Student: An aspartate near the end of the target's last helix stands out, a charge beside a patch of leucines. The target is a carrier domain-containing protein from Gammaproteobacteria, and the binder is a nanobody.

Target: MKDKQALAELICRQIREIAPDADTEQLNPDEDMRDELDLDSMDFLRLIEALSRALDVHIPEADFASITHLSKMVDYLSRRLAADT

Starting nanobody: EVQLLESGGGEVQPGGSLRLSCAASGFHLRVYAMSWYRQAPGKQREWVSTIRVGGSTEYAESVKGRFTISRDNAKNTLYLQMSSLRAEDTAVYYCAKGISPFAPAFSESDVDYWGQGTLVTVKP

Backbone model:
């Protein structure tokens, strides 16, 4: 499955819709995106909700702390999509 | 490897209905824009409908109100519900995968994979 690049593009677009000034082009995928992009807790929650709707997946609150980095979020979503099939 | 396998084509009387299916493998169709195209004998392939990431839909004017695109994300399958069929709907119908989440595949340049097609014939 080669969906990971498409997932990264989708995540970055959702971030820019929430925080239009965020520089997702320079985002380090292995650092906390909230610190890199100055996203507050409401911005991050909005991102999770937007991704849940766009991809038709449920993301439990217990998982929020494990997906604060772009690379981890991509891997997480890729695993959730695979589990649905 | 990416595959798109269409089914559900056949012969139908004018005014009839058919549902086309497109089973996708090798990718998750919910991550991309997905489209239906059709090609009538002797004509160029034309765009019919698109469903975008997030579920919004678009239709060619010639099919608006008669065709409904949908998908089942759990089955990784795209559908085209066709109703009020006319002779001019006779064509080979193709499932098309958009190249990215944001390229809506209104143009063949935004499509990276095609199915082999399923024939729909509306009897005169």

How do they meet?

Tutor: Every structure and binding effect here is a computed prediction, not a measurement. Numbering runs sequentially along each chain, with no antibody scheme. That aspartate, Asp84, pairs with Arg30 in the binder's CDR1 loop. CDR2 lies against target Leu10 and Ala54, while CDR3 meets the target helix running through Ala6 and Arg13.

Student: With the starting nanobody as our working design, what does P101W do? In CDR3, Pro101 rests against target Ala6.

Tutor: The mutant is far inferior by the score, and no reliable binding pose emerges. Tryptophan is probably too bulky to sit so close to the helix.

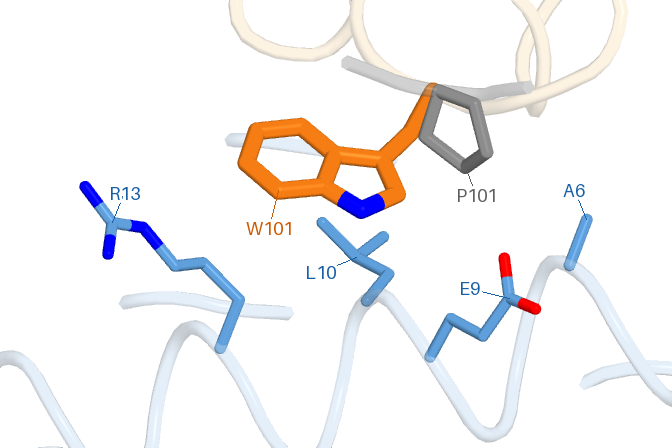
P101W near target Ala6, Glu9, Leu10 and Arg13, with the old side chain gray, the new one orange and target residues blue. Each close-up shows one of several predicted models, with close polar atoms joined by dashes; the text follows the consensus of the predictions, so the two can differ.

Student: What about V31M? Val31, in CDR1, nestles against target Ala6 and Leu7.

Tutor: It is expected to reduce affinity greatly. The binder can no longer be placed with confidence, perhaps because a space that suits compact valine cannot hold the longer methionine.

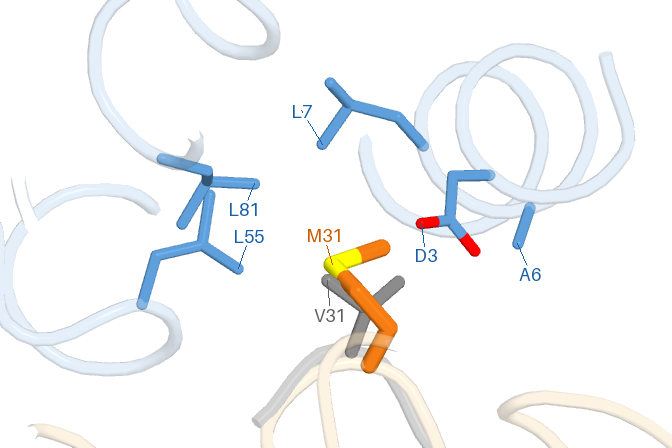
V31M among target Asp3, Ala6, Leu7, Leu55 and Leu81.

Student: And G26D+R30H? Binder Gly26 grazes target Met1. Arg30, besides its salt bridge, hydrogen bonds to the target backbone at Leu55 and Asp56 and lies against Leu55, Leu81 and Asp84.

Tutor: By the score this is far inferior, and the pose is uncertain. Histidine may lack the reach and charge for arginine's contacts, though the two substitutions cannot be separated.

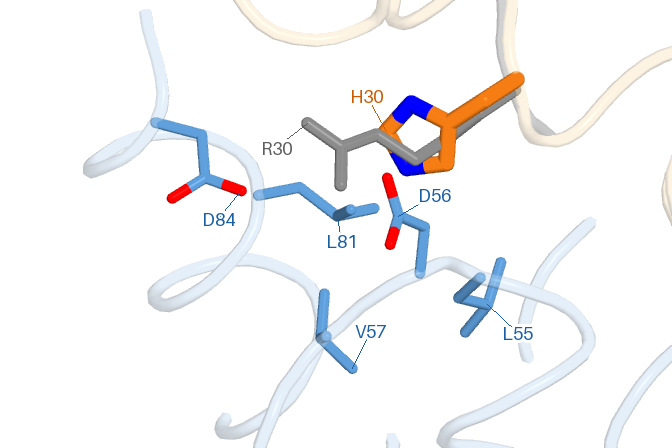
R30H, overlaid on the working design's pose, near target Leu55, Asp56, Leu81 and Asp84.

Student: P101G removes the binder's proline ring from beside target Ala6. What follows?

Tutor: Affinity is expected to fall. Glycine makes no lasting contact, and binder Phe102 loses touch with target Glu9. Binder Asp112 gains a salt bridge to target Lys2, and binder Tyr32 a hydrogen bond to the backbone of target Asp3, but these apparently do not compensate for an emptier, more flexible loop.

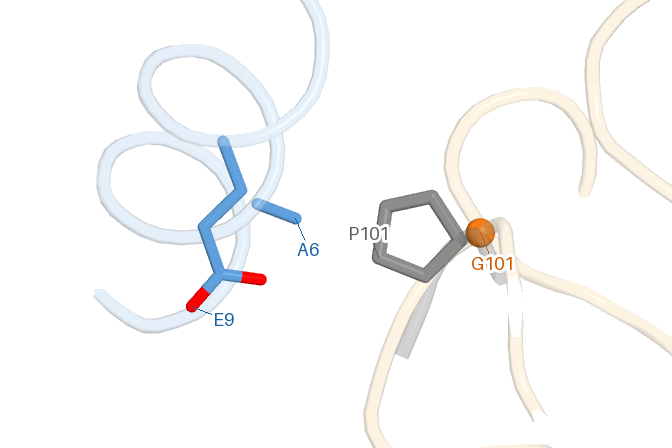
P101G beside target Ala6 and Glu9.

Student: How does F102L+A105G fare? In CDR3, Phe102 covers target Glu9, Leu10 and Arg13, while Ala105 has no regular partner.

Tutor: It is about level by the score, so the working design stays. Leucine touches only target Arg13, which suggests that the ring's wider coverage is not essential.

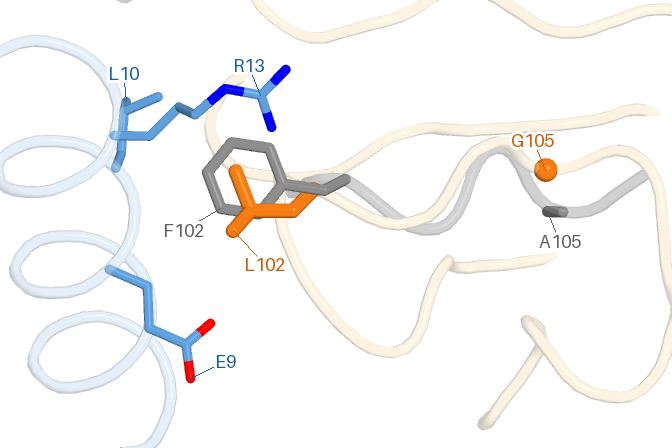
F102L+A105G with target Glu9, Leu10 and Arg13.

Student: What of R30D alone, at the binder arginine that links Asp84 to the backbone of Leu55 and Asp56 on the target?

Tutor: A large reduction in affinity is expected, with no dependable pose. Aspartate is short, cannot donate those hydrogen bonds, and would probably be repelled by target Asp56 and Asp84.

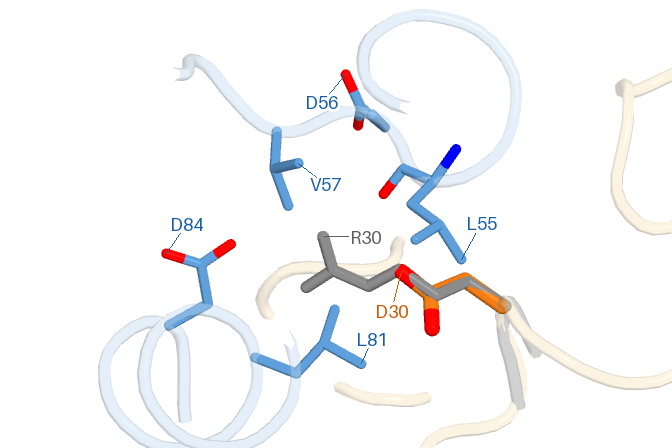
R30D, overlaid on the working design's pose, near target Leu55, Asp56 and Asp84.

Student: Take F27L+P101L. Binder Phe27 brushes target Met1 and Asp3, and binder Pro101 sits on target Ala6.

Tutor: That pair is inferior by the score. Yet Leu101 reaches target Ala6, Glu9 and Leu10, and binder Tyr32 adds a bond to the backbone of target Asp3. The contacts do not explain the decline, and either substitution could be responsible.

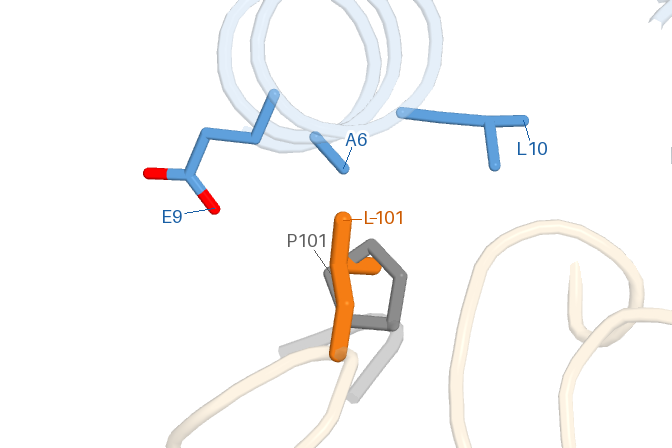
P101L beside target Ala6, Glu9 and Leu10.

Student: Does G98A matter? Gly98, in CDR3, has no consistent contact with the target.

Tutor: Expected affinity is essentially unchanged, and the substitution is not kept. Alanine finds no partner either, although binder Val2 now touches target Lys2. An extra methyl group seems to be tolerated here.

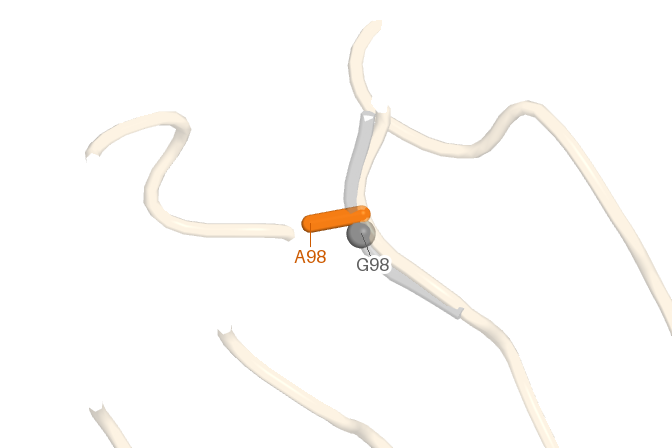
G98A, with no target residue close enough to draw.

Student: What happens with R30Y+F102T? It replaces the binder's arginine at target Asp84 and its phenylalanine over target Glu9, Leu10 and Arg13.

Tutor: The mutant comes out far inferior by the score and lacks a convincing pose. Tyrosine cannot form the salt bridge, a plausible cause, but the small threonine may contribute.

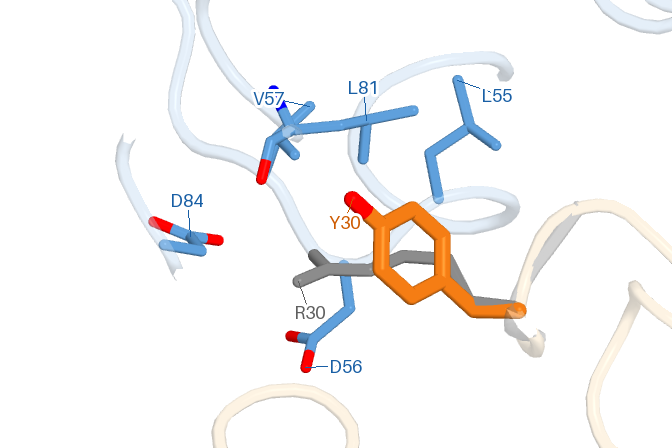
R30Y, overlaid on the working design's pose, near target Leu55, Leu81 and Asp84.

Student: And R30I+P101L? Binder Arg30 lies along target Leu55 and Leu81 as well as making polar bonds, and binder Pro101 meets target Ala6.

Tutor: Together they are expected to reduce affinity sharply, and no trustworthy pose remains. The earlier mutant with Leu101 still had one, so suspicion falls on Ile30, which might suit the leucines but cannot replace the polar bonds.

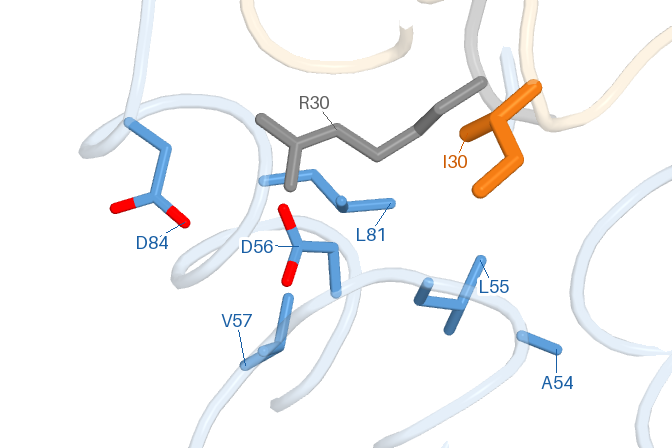
R30I near target Leu55, Asp56, Leu81 and Asp84.

Student: How about G26N, where the binder's glycine just skims target Met1?

Tutor: The score hardly distinguishes it from the working design, which keeps glycine. Asparagine forms no stable contact, so this position appears peripheral.

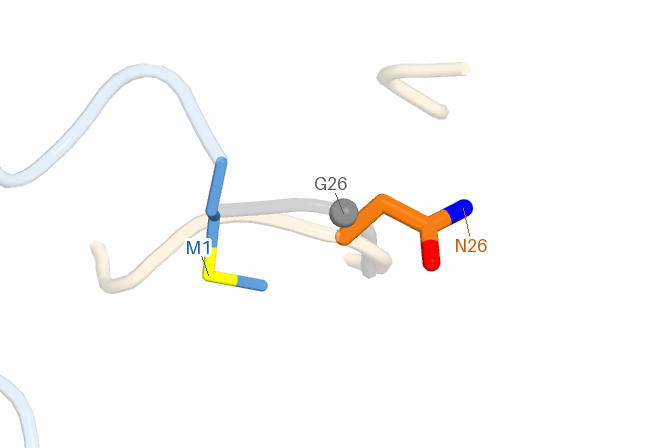
G26N near target Met1.

Student: In CDR3, Ser100 only brushes target Glu9. What does S100T do?

Tutor: It is expected to reduce affinity. Threonine touches Glu9 just as lightly. Elsewhere, binder Val31 trades target Ala6 for Asp3, and binder Tyr32 bonds to that aspartate's backbone. The branched side chain may shift how the binder sits.

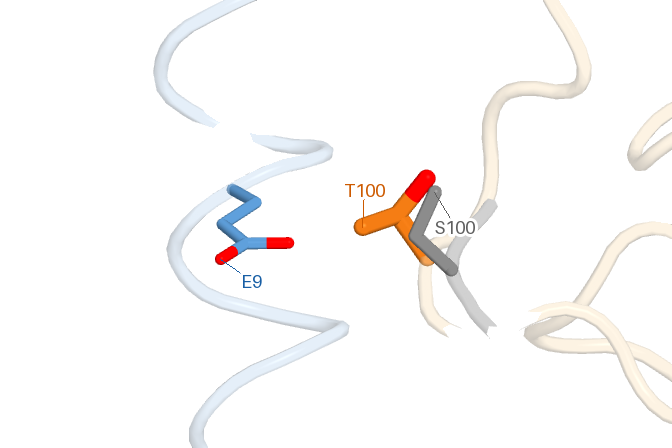
S100T beside target Glu9.

Student: Consider H28I+R30K. Binder His28 hydrogen bonds to target Asp3 through both backbone and side chain, leans on target Leu81 and bonds to its backbone. Binder Arg30 holds target Leu55, Asp56 and Asp84.

Tutor: This is far inferior by the score, with no settled pose. Lysine keeps the charge but lacks arginine's broad array of hydrogen bond donors. From this mutant alone, though, either substitution could be at fault.

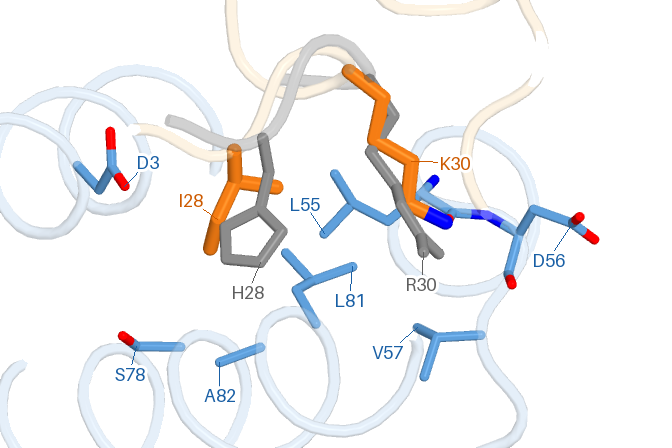
H28I+R30K near target Asp3, Leu55, Asp56 and Leu81.

Student: Then what of H28I by itself, at that same contact with target Asp3 and Leu81?

Tutor: It is superior by the score and becomes the working design. Ile28 keeps the backbone hydrogen bond to target Asp3 and fits against both Asp3 and Leu81. Nonpolar packing seems worth more here than histidine's side-chain bonds, which must compete with water. This also points to R30K as the problem in the preceding pair.

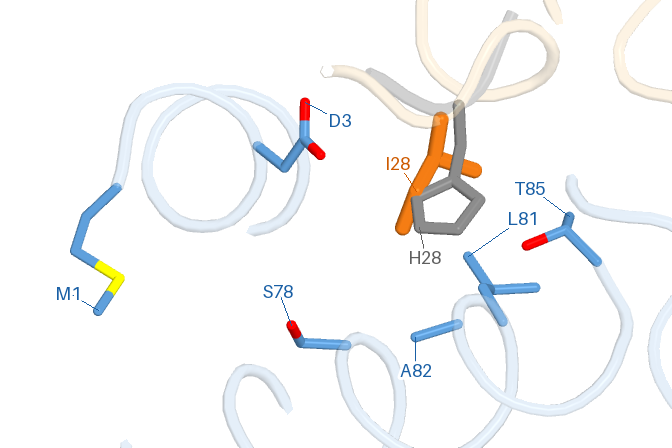
H28I among target Asp3, Ser78, Leu81 and Ala82.

Student: From there, what does I28H+A103S give? Binder Ile28 lies against target Asp3 and Leu81, and Ala103 in CDR3 has no lasting contact.

Tutor: Affinity is expected to drop, so Ile28 stays. Histidine regains its side-chain bond to target Asp3 but does not pack against it, and serine finds no partner. Undoing the previous gain probably accounts for this, although the serine's effect is not isolated.

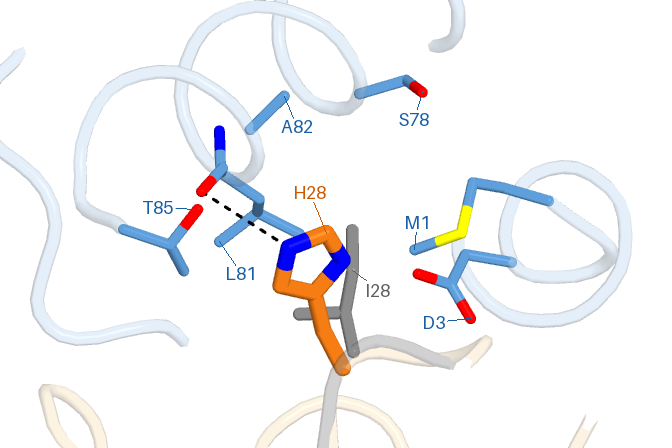
I28H among target Asp3, Ser78, Leu81 and Ala82.

Student: And A103P, at the same binder alanine without a target partner?

Tutor: This is expected to enhance affinity, and it joins H28I in the working design. Pro103 makes no regular contact itself, but binder Pro101 now also meets target Glu9. Proline restricts the backbone and may hold CDR3 in a shape suited to the helix.

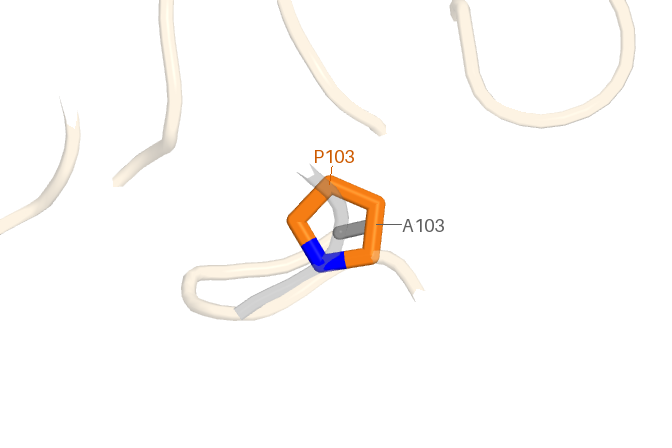
A103P, with no target residue close enough to draw.

Student: What about R52I+P101N? Arg52 in CDR2 has no persistent contact, while binder Pro101 touches target Ala6 and Glu9.

Tutor: By the score the pair is superior, and both enter the working design. Asn101 hydrogen bonds to the backbone of target Ala6 and rests on target Leu10, while Ile52 remains without a partner. A modest polar side chain may suit this spot on the helix, but neither substitution can take the credit alone.

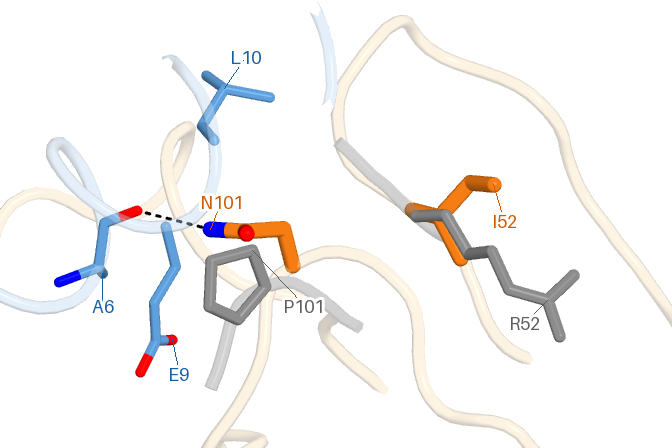
R52I+P101N with target Ala6, Glu9 and Leu10.

Student: How does R30K+F102M compare? Binder Arg30 still bonds to target Asp84 and the backbone of Leu55 and Asp56, and binder Phe102 covers target Leu10 and Arg13.

Tutor: It is expected to reduce affinity greatly and is not kept. On the target, lysine retains the Leu55 backbone bond and the Leu81 contact but loses Asp56 and Asp84, while methionine reaches only Arg13. Binder Asn73 also loses its hydrogen bond to target Asp56. Charge alone seems insufficient at position 30, though methionine may share the blame.

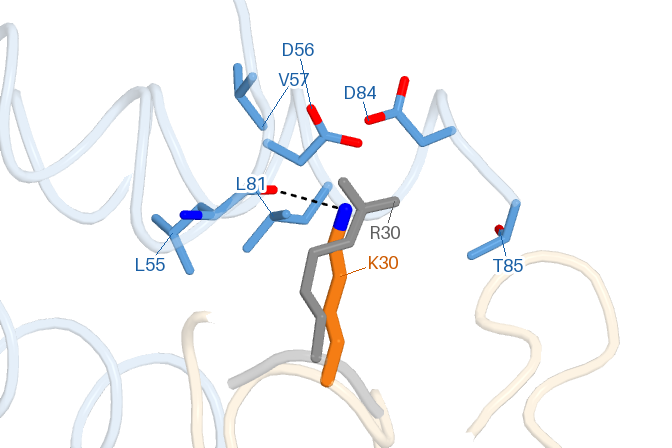
R30K near target Leu55, Asp56, Leu81 and Asp84.

Student: Which design is best overall?

Tutor: The one carrying H28I+R52I+P101N+A103P. It is far superior to the start by the score, and its interface is predicted with confidence.

Its sequence is: EVQLLESGGGEVQPGGSLRLSCAASGFILRVYAMSWYRQAPGKQREWVSTIIVGGSTEYAESVKGRFTISRDNAKNTLYLQMSSLRAEDTAVYYCAKGISNFPPAFSESDVDYWGQGTLVTVKP

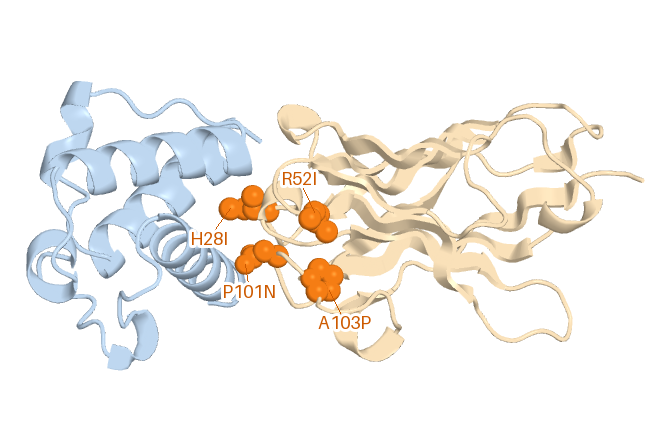
The final complex, with the target pale blue, the binder pale orange and side chains that differ from the start as orange spheres.

Student: So what does this target want from a binder?

Tutor: The predictions favor arginine at binder position 30, where one side chain can lie along the target's leucines, bond to its backbone and pair with its Asp84. Nearby they favor nonpolar Ile28 against target Asp3 and Leu81, and compact Val31 against target Leu7. Binder Tyr32, Val53, Gly54, Asn73 and Asp112 also carry contacts, though no mutant tests them.

In CDR3 they favor proline at 103, probably for loop shape, and asparagine at 101, at least alongside Ile52. A hydrophobic residue at 102 meets target Arg13, with leucine about as good as phenylalanine when paired with A105G. They argue against tryptophan or glycine at 101, threonine at 100, methionine at 31 and, most consistently, replacing Arg30, even with lysine.